Researcher: The target is quinol monooxygenase YgiN from Paraburkholderia.

Target sequence: MKFTVLAAASFAAVALFSNAASAAQSETLAADPVYAVVHVDIEPPKVPDALPALRAFEAQAKQDPAVASIDILQQTGAENHFTLVEVLKSKAAYDAFVSRPYVRTLRETLQPILGGPFDERLHHVMP

Starting nanobody, numbered sequentially along the chain: QVQLVETGGGLVQPGGSLRLSCTASGFTFSDYQMTWYRQAPGKQRELVAVISVDGIFANYTDSVRGRFTISRDNTKNMVYLQMNSLKPEDTAVYYCNVFDGDSWGQGTQVTVSS

Modelled complex:
């Protein structure tokens, strides 16, 4: 008599569950996400100059292992205002991310065309 | 509640230097960009400098760029303003705050006069 769910599925499924559970558990235990919400105010005539820099930054951030997700939002009705919603996998990931050359490149490229200073605020998910 | 305490102001001759300090409490300091503002008599409060949450990036109003340096110490909940090559037009009460914050300390008076 096979214990179909526990005996046979347990040996192959325990190995598969153990590997999948270990990978999923490892990512969950390593994750304490930091939300960096950044408001970017570009001088209105300079918006065309900012777009390539923002697109290049987004493409690089999407490949960065420190970054869980990124969205660059352009404000409806005020297209010179952008919001960067950057989700970093942990505080350590955030510290690594802000030191990336491509992150510095974005800040340096946008600096002379800002309409006001960057507004960065860090968040944790509400418990 | 948010509390901000500014120190380090004083009377100084043109060309002199001062270092302002700000101690912050009542919020998670390391989560916020910090700013220095100033208010001269009869004028609106104006932004002077801003520093990112990690202290890596700073920006300045044009009139102080190259003369003032903002810095922060997240382990002490402090933000600083090093002011060099001071001019009479730098005379004001100086305030620290979170960026776009609405709770204010008493400020510290800086007076540049011969």
């Amino acid at each position: 008599m096979k214990f179909t769910v526990l005996a046979a599925a347990s040996f192959a499924a325990v190995a598969l569950f153990s590997n999948a559970a270990s990978a999923a558990q490892s990512e969950t235990l390593a994750a304490d996400p930091v939300y960096a919400v950044v408001h970017v105010d570009i001088e209105p005539p300079k918006v065309p100059d900012a777009l390539p820099a923002l697109r290049a930054f987004e493409a690089q951030a999407k490949q960065d292992p420190a970054v869980a997700s990124i969205d660059i939002l352009q404000q409806t009705g005020a297209e010179n205002h952008f919001t960067l919603v950057e989700v970093l996998k942990s505080k350590a990931a955030y510290d690594a991310f802000v030191s990336r050359p491509y992150v510095r490149t974005l800040r340096e490229t946008l600096q002379p065309i800002l309409g006001g200073p960057f507004d960065e605020r860090l968040h944790h998910v509400m418990p | 509640q948010v509390q901000l305490v500014e120190t380090g102001g004083g009377l100084v001759q043109p060309g002199g230097s001062l270092r302002l300090s700000c101690t912050a409490s009542g919020f998670t300091f390391s989560d916020y960009q910090m700013t220095w503002y100033r208010q001269a008599p009869g004028k609106q409060r104006e932004l002077v400098a801003v520093i990112s949450v990690d202290g890596i990036f700073a920006n300045y109003t044009d009139s102080v760029r190259g003369r003032f340096t903002i810095s922060r110490d997240n382990t002490k909940n402090m933000v600083y303003l090093q002011m060099n090559s001071l001019k009479p037009e730098d005379t004001a009460v100086y305030y620290c705050n979170v960026f776009d914050g609405d709770s204010w300390g008493q400020g510290t008076q800086v007076t540049v006069s011969s």

Modeller: Every structure here, and every gain or loss in binding, is a computational estimate rather than a measurement.

Researcher: What happens when the starting nanobody takes Ile56Gln and Phe57Tyr in CDR2, plus Asp100Thr in CDR3?

Modeller: The mutant is strongly disfavored by the calculation. In the starting design, which remains the template, Ile56 rests on the target's helical Val98, Phe57 lies against its Arg104 and Arg107, and Asp100 grazes its Arg121. The mutant has no reliable placement, so the cost of each mutation is unclear.

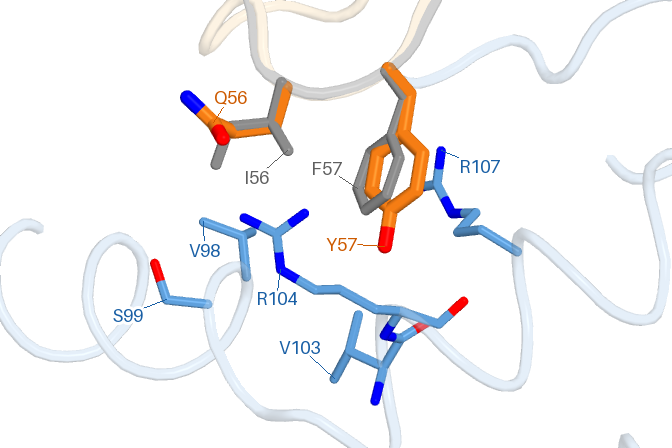
Phe57Tyr and Ile56Gln are overlaid on the template's pose near Val98, Arg104 and Arg107, with old side chains gray, new ones orange and target residues blue. These views use one predicted model apiece and draw its polar contacts as dashes; the description keeps to bonds found in a majority of the models.

Researcher: How about Asp54Glu with Phe57Leu, both in CDR2?

Modeller: They are expected to reduce affinity. The binder's Asp54, which touches the target's Val98, grows longer, and position 57 loses its ring. An aromatic face may suit the target's arginines better than leucine does, though the mutant's pose is too uncertain to confirm that.

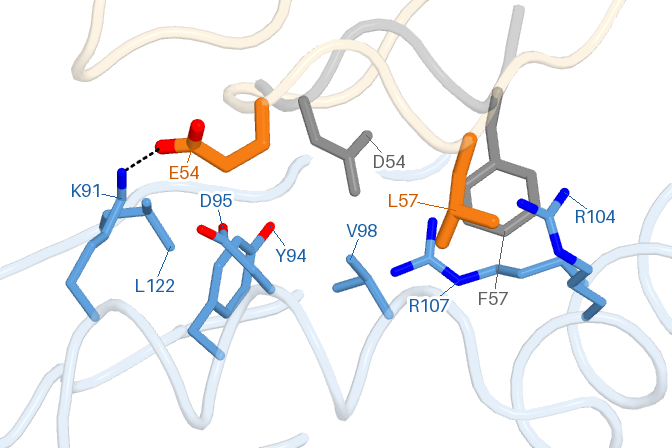
Phe57Leu and Asp54Glu are shown with the target's Tyr94, Val98, Arg104 and Arg107.

Researcher: And Asp31Trp in CDR1 with Asn59Glu in CDR2?

Modeller: That pair is predicted to be beneficial and becomes the template. Asp31 touches the target's Leu122 and shares a backbone hydrogen bond with it. Trp31 loses that bond but spreads across the target's Val34, Lys91, Leu122 and His124, plausibly burying more nonpolar surface. Position 59 trades a hydrogen bond to the target's Gln111 for one to the backbone of Phe118, and leans on Pro117. The binder's Asp100 also gains a salt bridge to the target's Arg121. Neither mutation can take the credit alone.

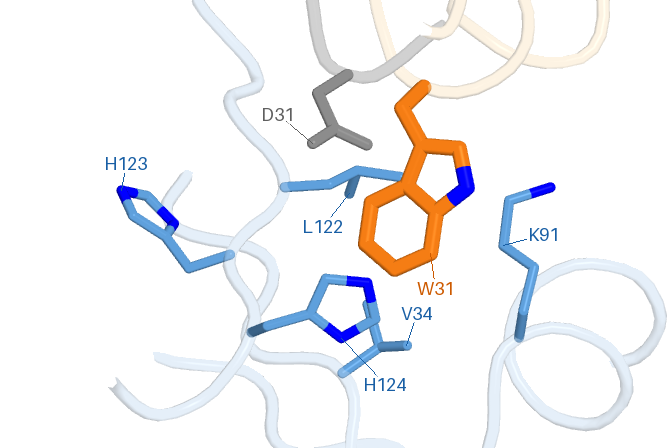
Asp31Trp is shown with the target's Val34, Lys91, Leu122 and His124.

Researcher: What do Val53Pro in CDR2 and Gly101Leu in CDR3 do to that template?

Modeller: The calculation disfavors them. Val53 sits against the target's Tyr94 and Leu122, whereas proline keeps Leu122 but exchanges Tyr94 for Glu120. Losing the aromatic neighbor or constraining the loop may be costly. Position 101 makes no lasting contact with either residue, so any effect there is probably indirect.

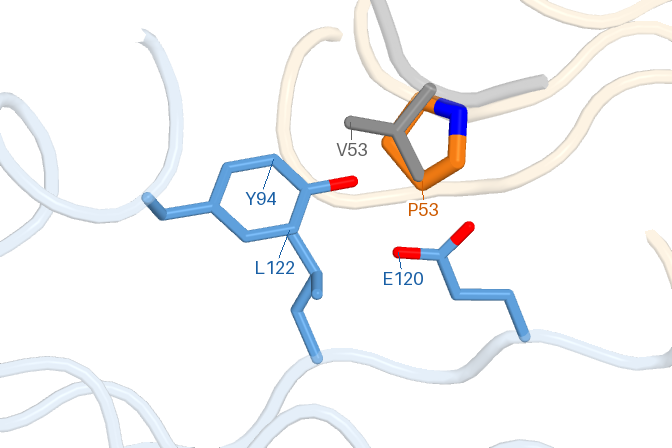
Val53Pro is shown with the target's Tyr94, Glu120 and Leu122.

Researcher: Suppose CDR3 takes Phe99Asn and Asp100Gln.

Modeller: The combination is predicted to be deleterious. Phe99 covers the target's Pro117 and Asp119, while asparagine gives up that packing for a hydrogen bond to Asp119. Neutral Gln100 only brushes the target's Arg121, and the lost salt bridge is a plausible cause of the decline.

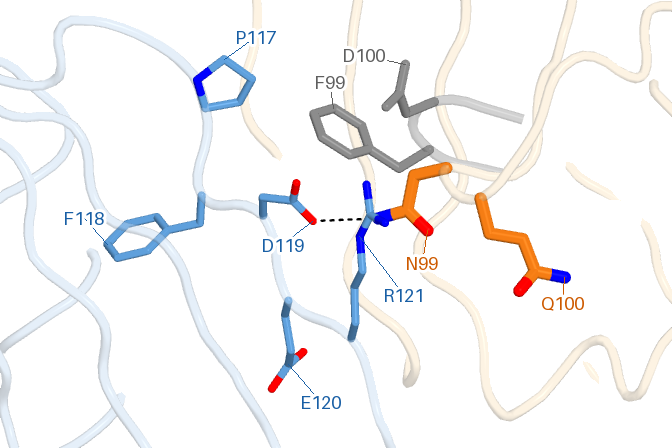
Phe99Asn and Asp100Gln are shown with the target's Pro117, Asp119 and Arg121.

Researcher: What about Trp31Thr, Val50Met and Glu59Val?

Modeller: These are predicted to be severely damaging, and no dependable complex emerges. Threonine is probably too small to span the patch under Trp31. In CDR2, Val50 and Glu59 both meet the target's Pro117, and valine at 59 has no side-chain oxygen to bond to the target's Phe118 backbone.

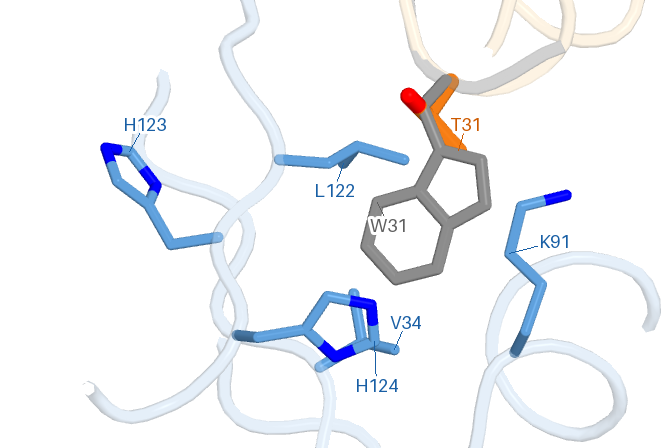
Trp31Thr is overlaid on the template's pose near the target's Val34, Lys91, Leu122 and His124.

Researcher: How does Ser30Leu in CDR1 fare with Phe99Tyr?

Modeller: A large reduction in affinity is expected. Ser30 only skims the target's Lys91, and leucine finds no stable partner. Tyr99 lies on the target's Pro117 and Asp119 as phenylalanine does. These small contact changes do not explain so large a loss.

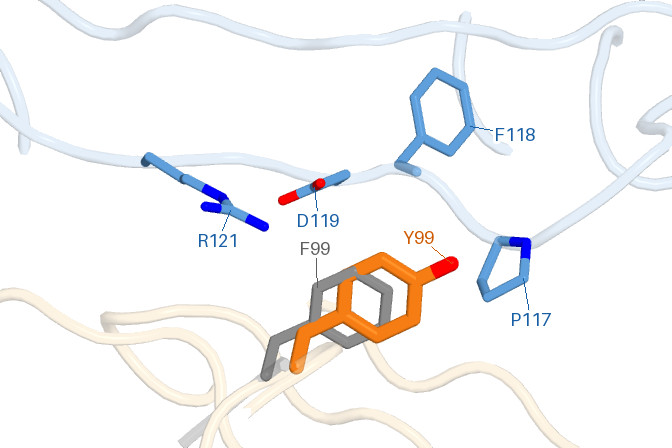
Phe99Tyr is shown with the target's Pro117, Phe118, Asp119 and Arg121.

Researcher: And Gln33Asn in CDR1, together with Ile56Pro and Phe99Asn?

Modeller: The calculation heavily disfavors this mutant and leaves its position unresolved. The template's Gln33 hydrogen-bonds to the target's backbone at Phe118 and Glu120, and the shorter asparagine may not reach. Proline could also distort CDR2 beside the target's Val98, while position 99 gives up its ring over Pro117.

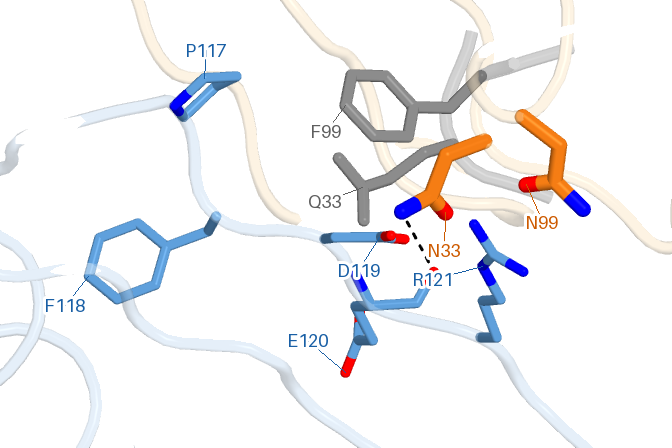
Gln33Asn and Phe99Asn are shown with the target's Pro117, Phe118, Asp119 and Glu120.

Researcher: What is predicted for Trp31Phe, Gln33Glu and Phe57Glu?

Modeller: They come out as highly deleterious, with no trustworthy binding mode. Phenylalanine offers less surface than Trp31. Glutamate at 33 cannot donate side-chain hydrogen bonds and would bring negative charge near the target's Asp119 and Glu120. An acid at 57 might complement the target's arginines, but it does not rescue this combination.

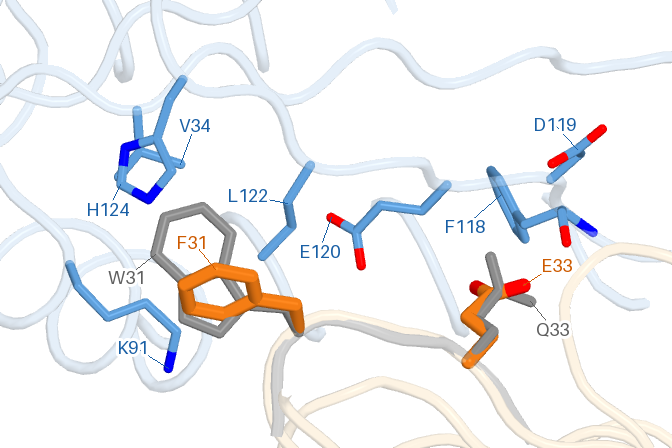
Trp31Phe and Gln33Glu are overlaid on the template's pose near the target's Val34, Phe118, Glu120 and Leu122.

Researcher: How do Phe57Ser, Glu59Pro and Phe99Tyr behave together?

Modeller: They are expected to reduce affinity sharply. Serine is likely too small to cover the target's Arg104 and Arg107, and proline cannot make Glu59's bond to the target's Phe118. Tyr99 retains a ring, but without a credible pose its contact with the target's Pro117 is unknown.

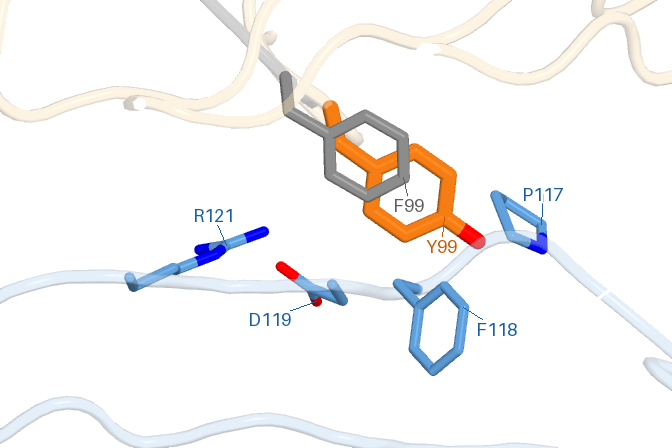
Phe99Tyr is shown beside the target's Pro117, Phe118, Asp119 and Arg121.

Researcher: What of Gln33His, Val53Asn and Asp54Leu?

Modeller: This set is predicted to be very damaging, and its placement is uncertain. Histidine may not reproduce Gln33's hydrogen bonds to the target's backbone, and asparagine puts a polar group where Val53 meets the target's Tyr94 and Leu122. Leucine might suit the target's Val98, but any benefit is hidden.

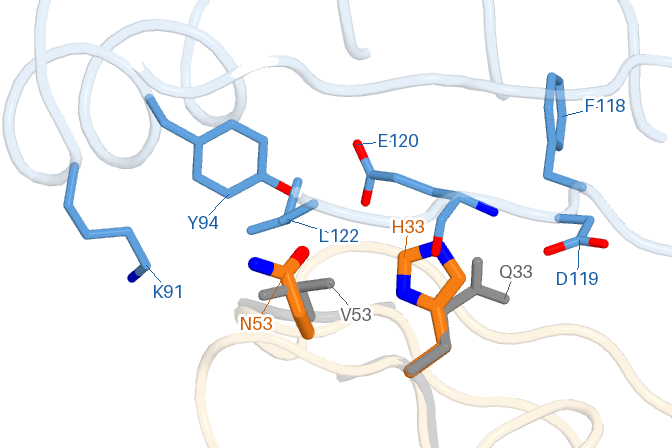
Gln33His and Val53Asn are overlaid on the template's pose near the target's Tyr94, Phe118, Glu120 and Leu122.

Researcher: Does anything change with Ile56Leu, Phe57Trp and Phe99Met?

Modeller: Affinity is expected to fall. Leu56 preserves the contact with the target's Val98, but Trp57 holds only Arg107 and loses Arg104. Met99 leaves the target's Pro117 and merely brushes Phe118, Asp119 and Arg121. Both sites seem to fit less closely, despite the bigger ring at 57.

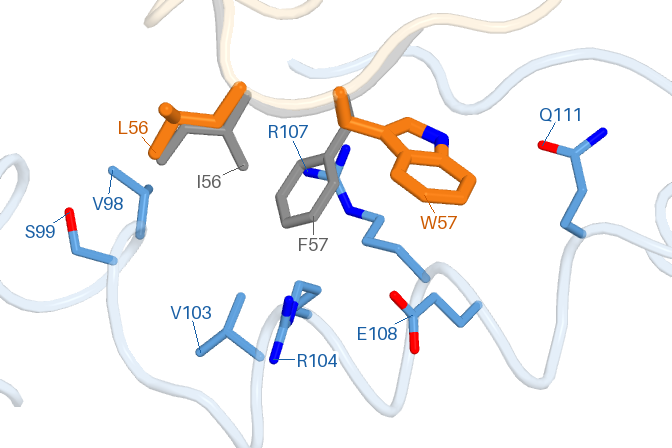
Phe57Trp and Ile56Leu are shown with the target's Val98, Arg104 and Arg107.

Researcher: And Ile56Leu with Phe57Ile and Glu59Met?

Modeller: That mutant is strongly disfavored, with no well-defined complex. Since Leu56 reaches the target's Val98 in the previous mutant, suspicion falls more on the others. Isoleucine removes the flat face against the target's arginines, and methionine is a poor substitute for Glu59 in hydrogen bonding to the target's Phe118.

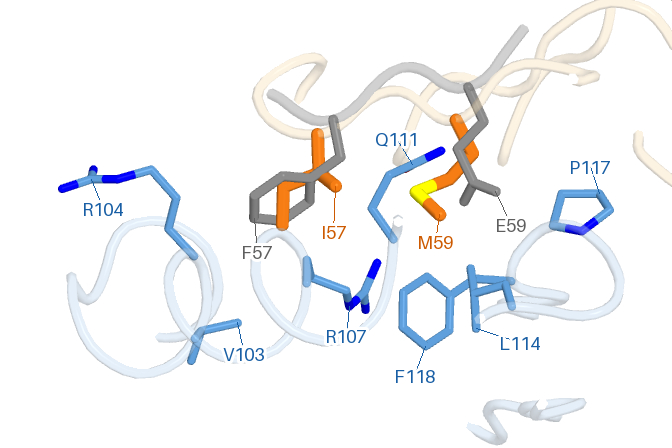
Glu59Met and Phe57Ile are shown with the target's Arg104, Arg107, Pro117 and Phe118.

Researcher: What about Ser30Asn, Phe57Tyr and Phe99Leu?

Modeller: The predicted effect is severely deleterious. Ser30 has little contact to lose, tyrosine adds only a hydroxyl near the target's arginines, and leucine keeps a nonpolar group where Phe99 meets the target's Pro117. Yet no convincing pose results, and the template's contacts do not reveal why.

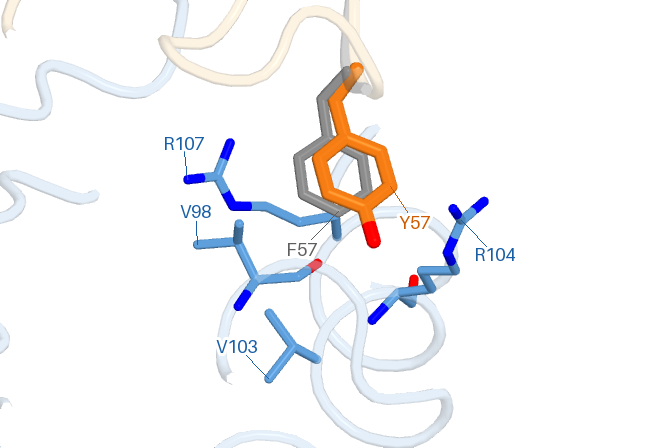
Phe57Tyr is overlaid on the template's pose near the target's Val98, Val103, Arg104 and Arg107.

Researcher: How does Val53Phe do alongside Phe57Asp?

Modeller: The pair is expected to weaken binding greatly, and its orientation is unresolved. Phenylalanine may crowd the space Val53 fills by the target's Tyr94 and Leu122. As with glutamate, an acid at 57 brings no rescue, hinting that covering the target's arginines matters more than matching their charge.

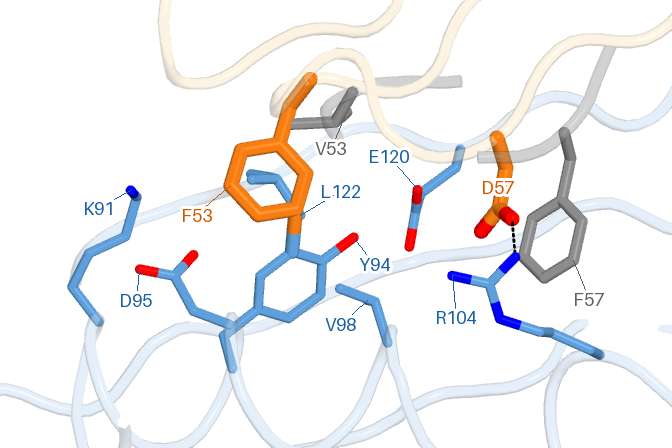
Val53Phe and Phe57Asp are shown with the target's Tyr94, Arg104, Glu120 and Leu122.

Researcher: And Val53Phe with Asp100Arg?

Modeller: This is predicted to be highly damaging, again without a reliable placement. Besides the possible crowding at 53, arginine replaces Asp100's salt-bridging carboxylate with a positive charge that would probably repel the target's Arg121.

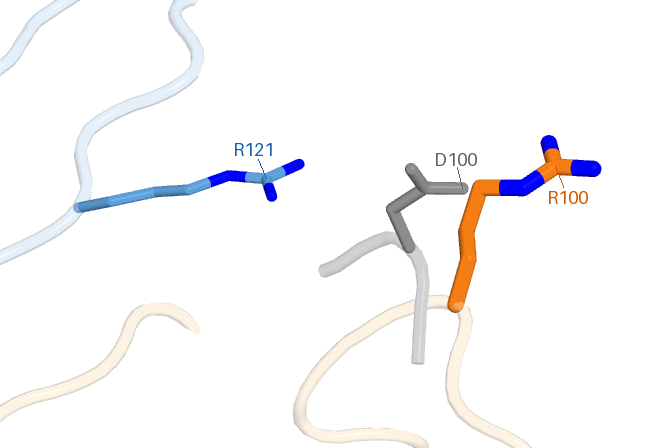
Asp100Arg is overlaid on the template's pose beside the target's Arg121.

Researcher: What happens with Asp54Ser, Ile56Asn and Phe99Gln?

Modeller: They are expected to enhance affinity, and this mutant becomes the template. Ser54 only lightly touches the target's Tyr94 and Val98, where aspartate rests on Val98. Asn56 replaces isoleucine's packing with a hydrogen bond to the backbone of the target's Val98, while its own backbone bonds to Arg104. Gln99 trades packing on the target's Pro117 and Asp119 for a hydrogen bond to Asp119, and the binder's Val53 picks up the target's Glu120.

Well-placed polar groups seem able to replace nonpolar contacts here, though no mutation is isolated. Asn99 also bonds to Asp119 in an earlier, disfavored mutant, but that one lacks the Asp100 salt bridge, which survives here.

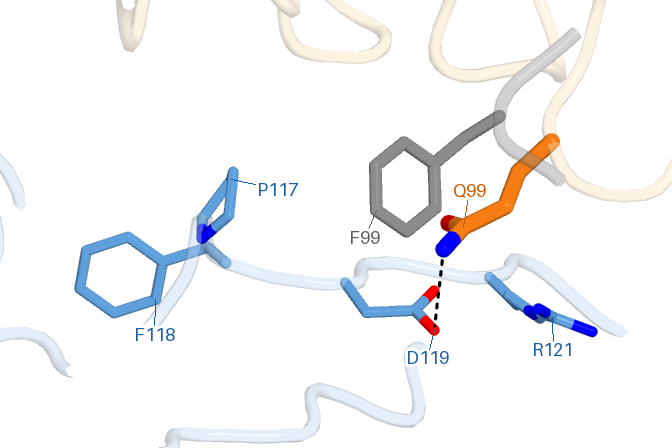
Phe99Gln is shown with the target's Pro117, Phe118, Asp119 and Arg121.

Researcher: Which design is best overall?

Modeller: This last template, carrying Asp31Trp, Asp54Ser, Ile56Asn, Asn59Glu and Phe99Gln. The calculation strongly favors it over the start and models its interface with confidence.

Final nanobody: QVQLVETGGGLVQPGGSLRLSCTASGFTFSWYQMTWYRQAPGKQRELVAVISVSGNFAEYTDSVRGRFTISRDNTKNMVYLQMNSLKPEDTAVYYCNVQDGDSWGQGTQVTVSS

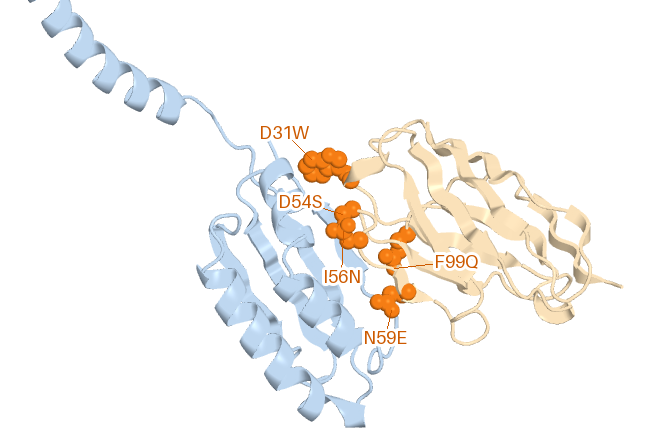
The final complex is shown with the target pale blue, the binder pale orange and side chains that differ from the start as orange spheres.

Researcher: What does this target want from a binder?

Modeller: The predictions favor gripping both its helical face and the stretch from Pro117 to His124. Along that stretch, they favor a broad ring, Trp31, over the target's Leu122 and His124, with Val50 and Glu59 against its Pro117. Gln33 bonds to the target's backbone, Gln99 to its Asp119, and acidic Asp100 pairs with its Arg121. On the helical side, they favor compact, nonpolar Val53 by the target's Tyr94, small Ser54 and hydrogen-bonding Asn56 near its Val98, and Phe57 across its Val103, Arg104 and Arg107.

They argue against shrinking Trp31, replacing Gln33 or Phe57 even with close relatives, putting bulk or polarity at 53, removing the charge at 100, and introducing proline into CDR2. Because every mutant combines several mutations, these preferences for individual positions remain inferences.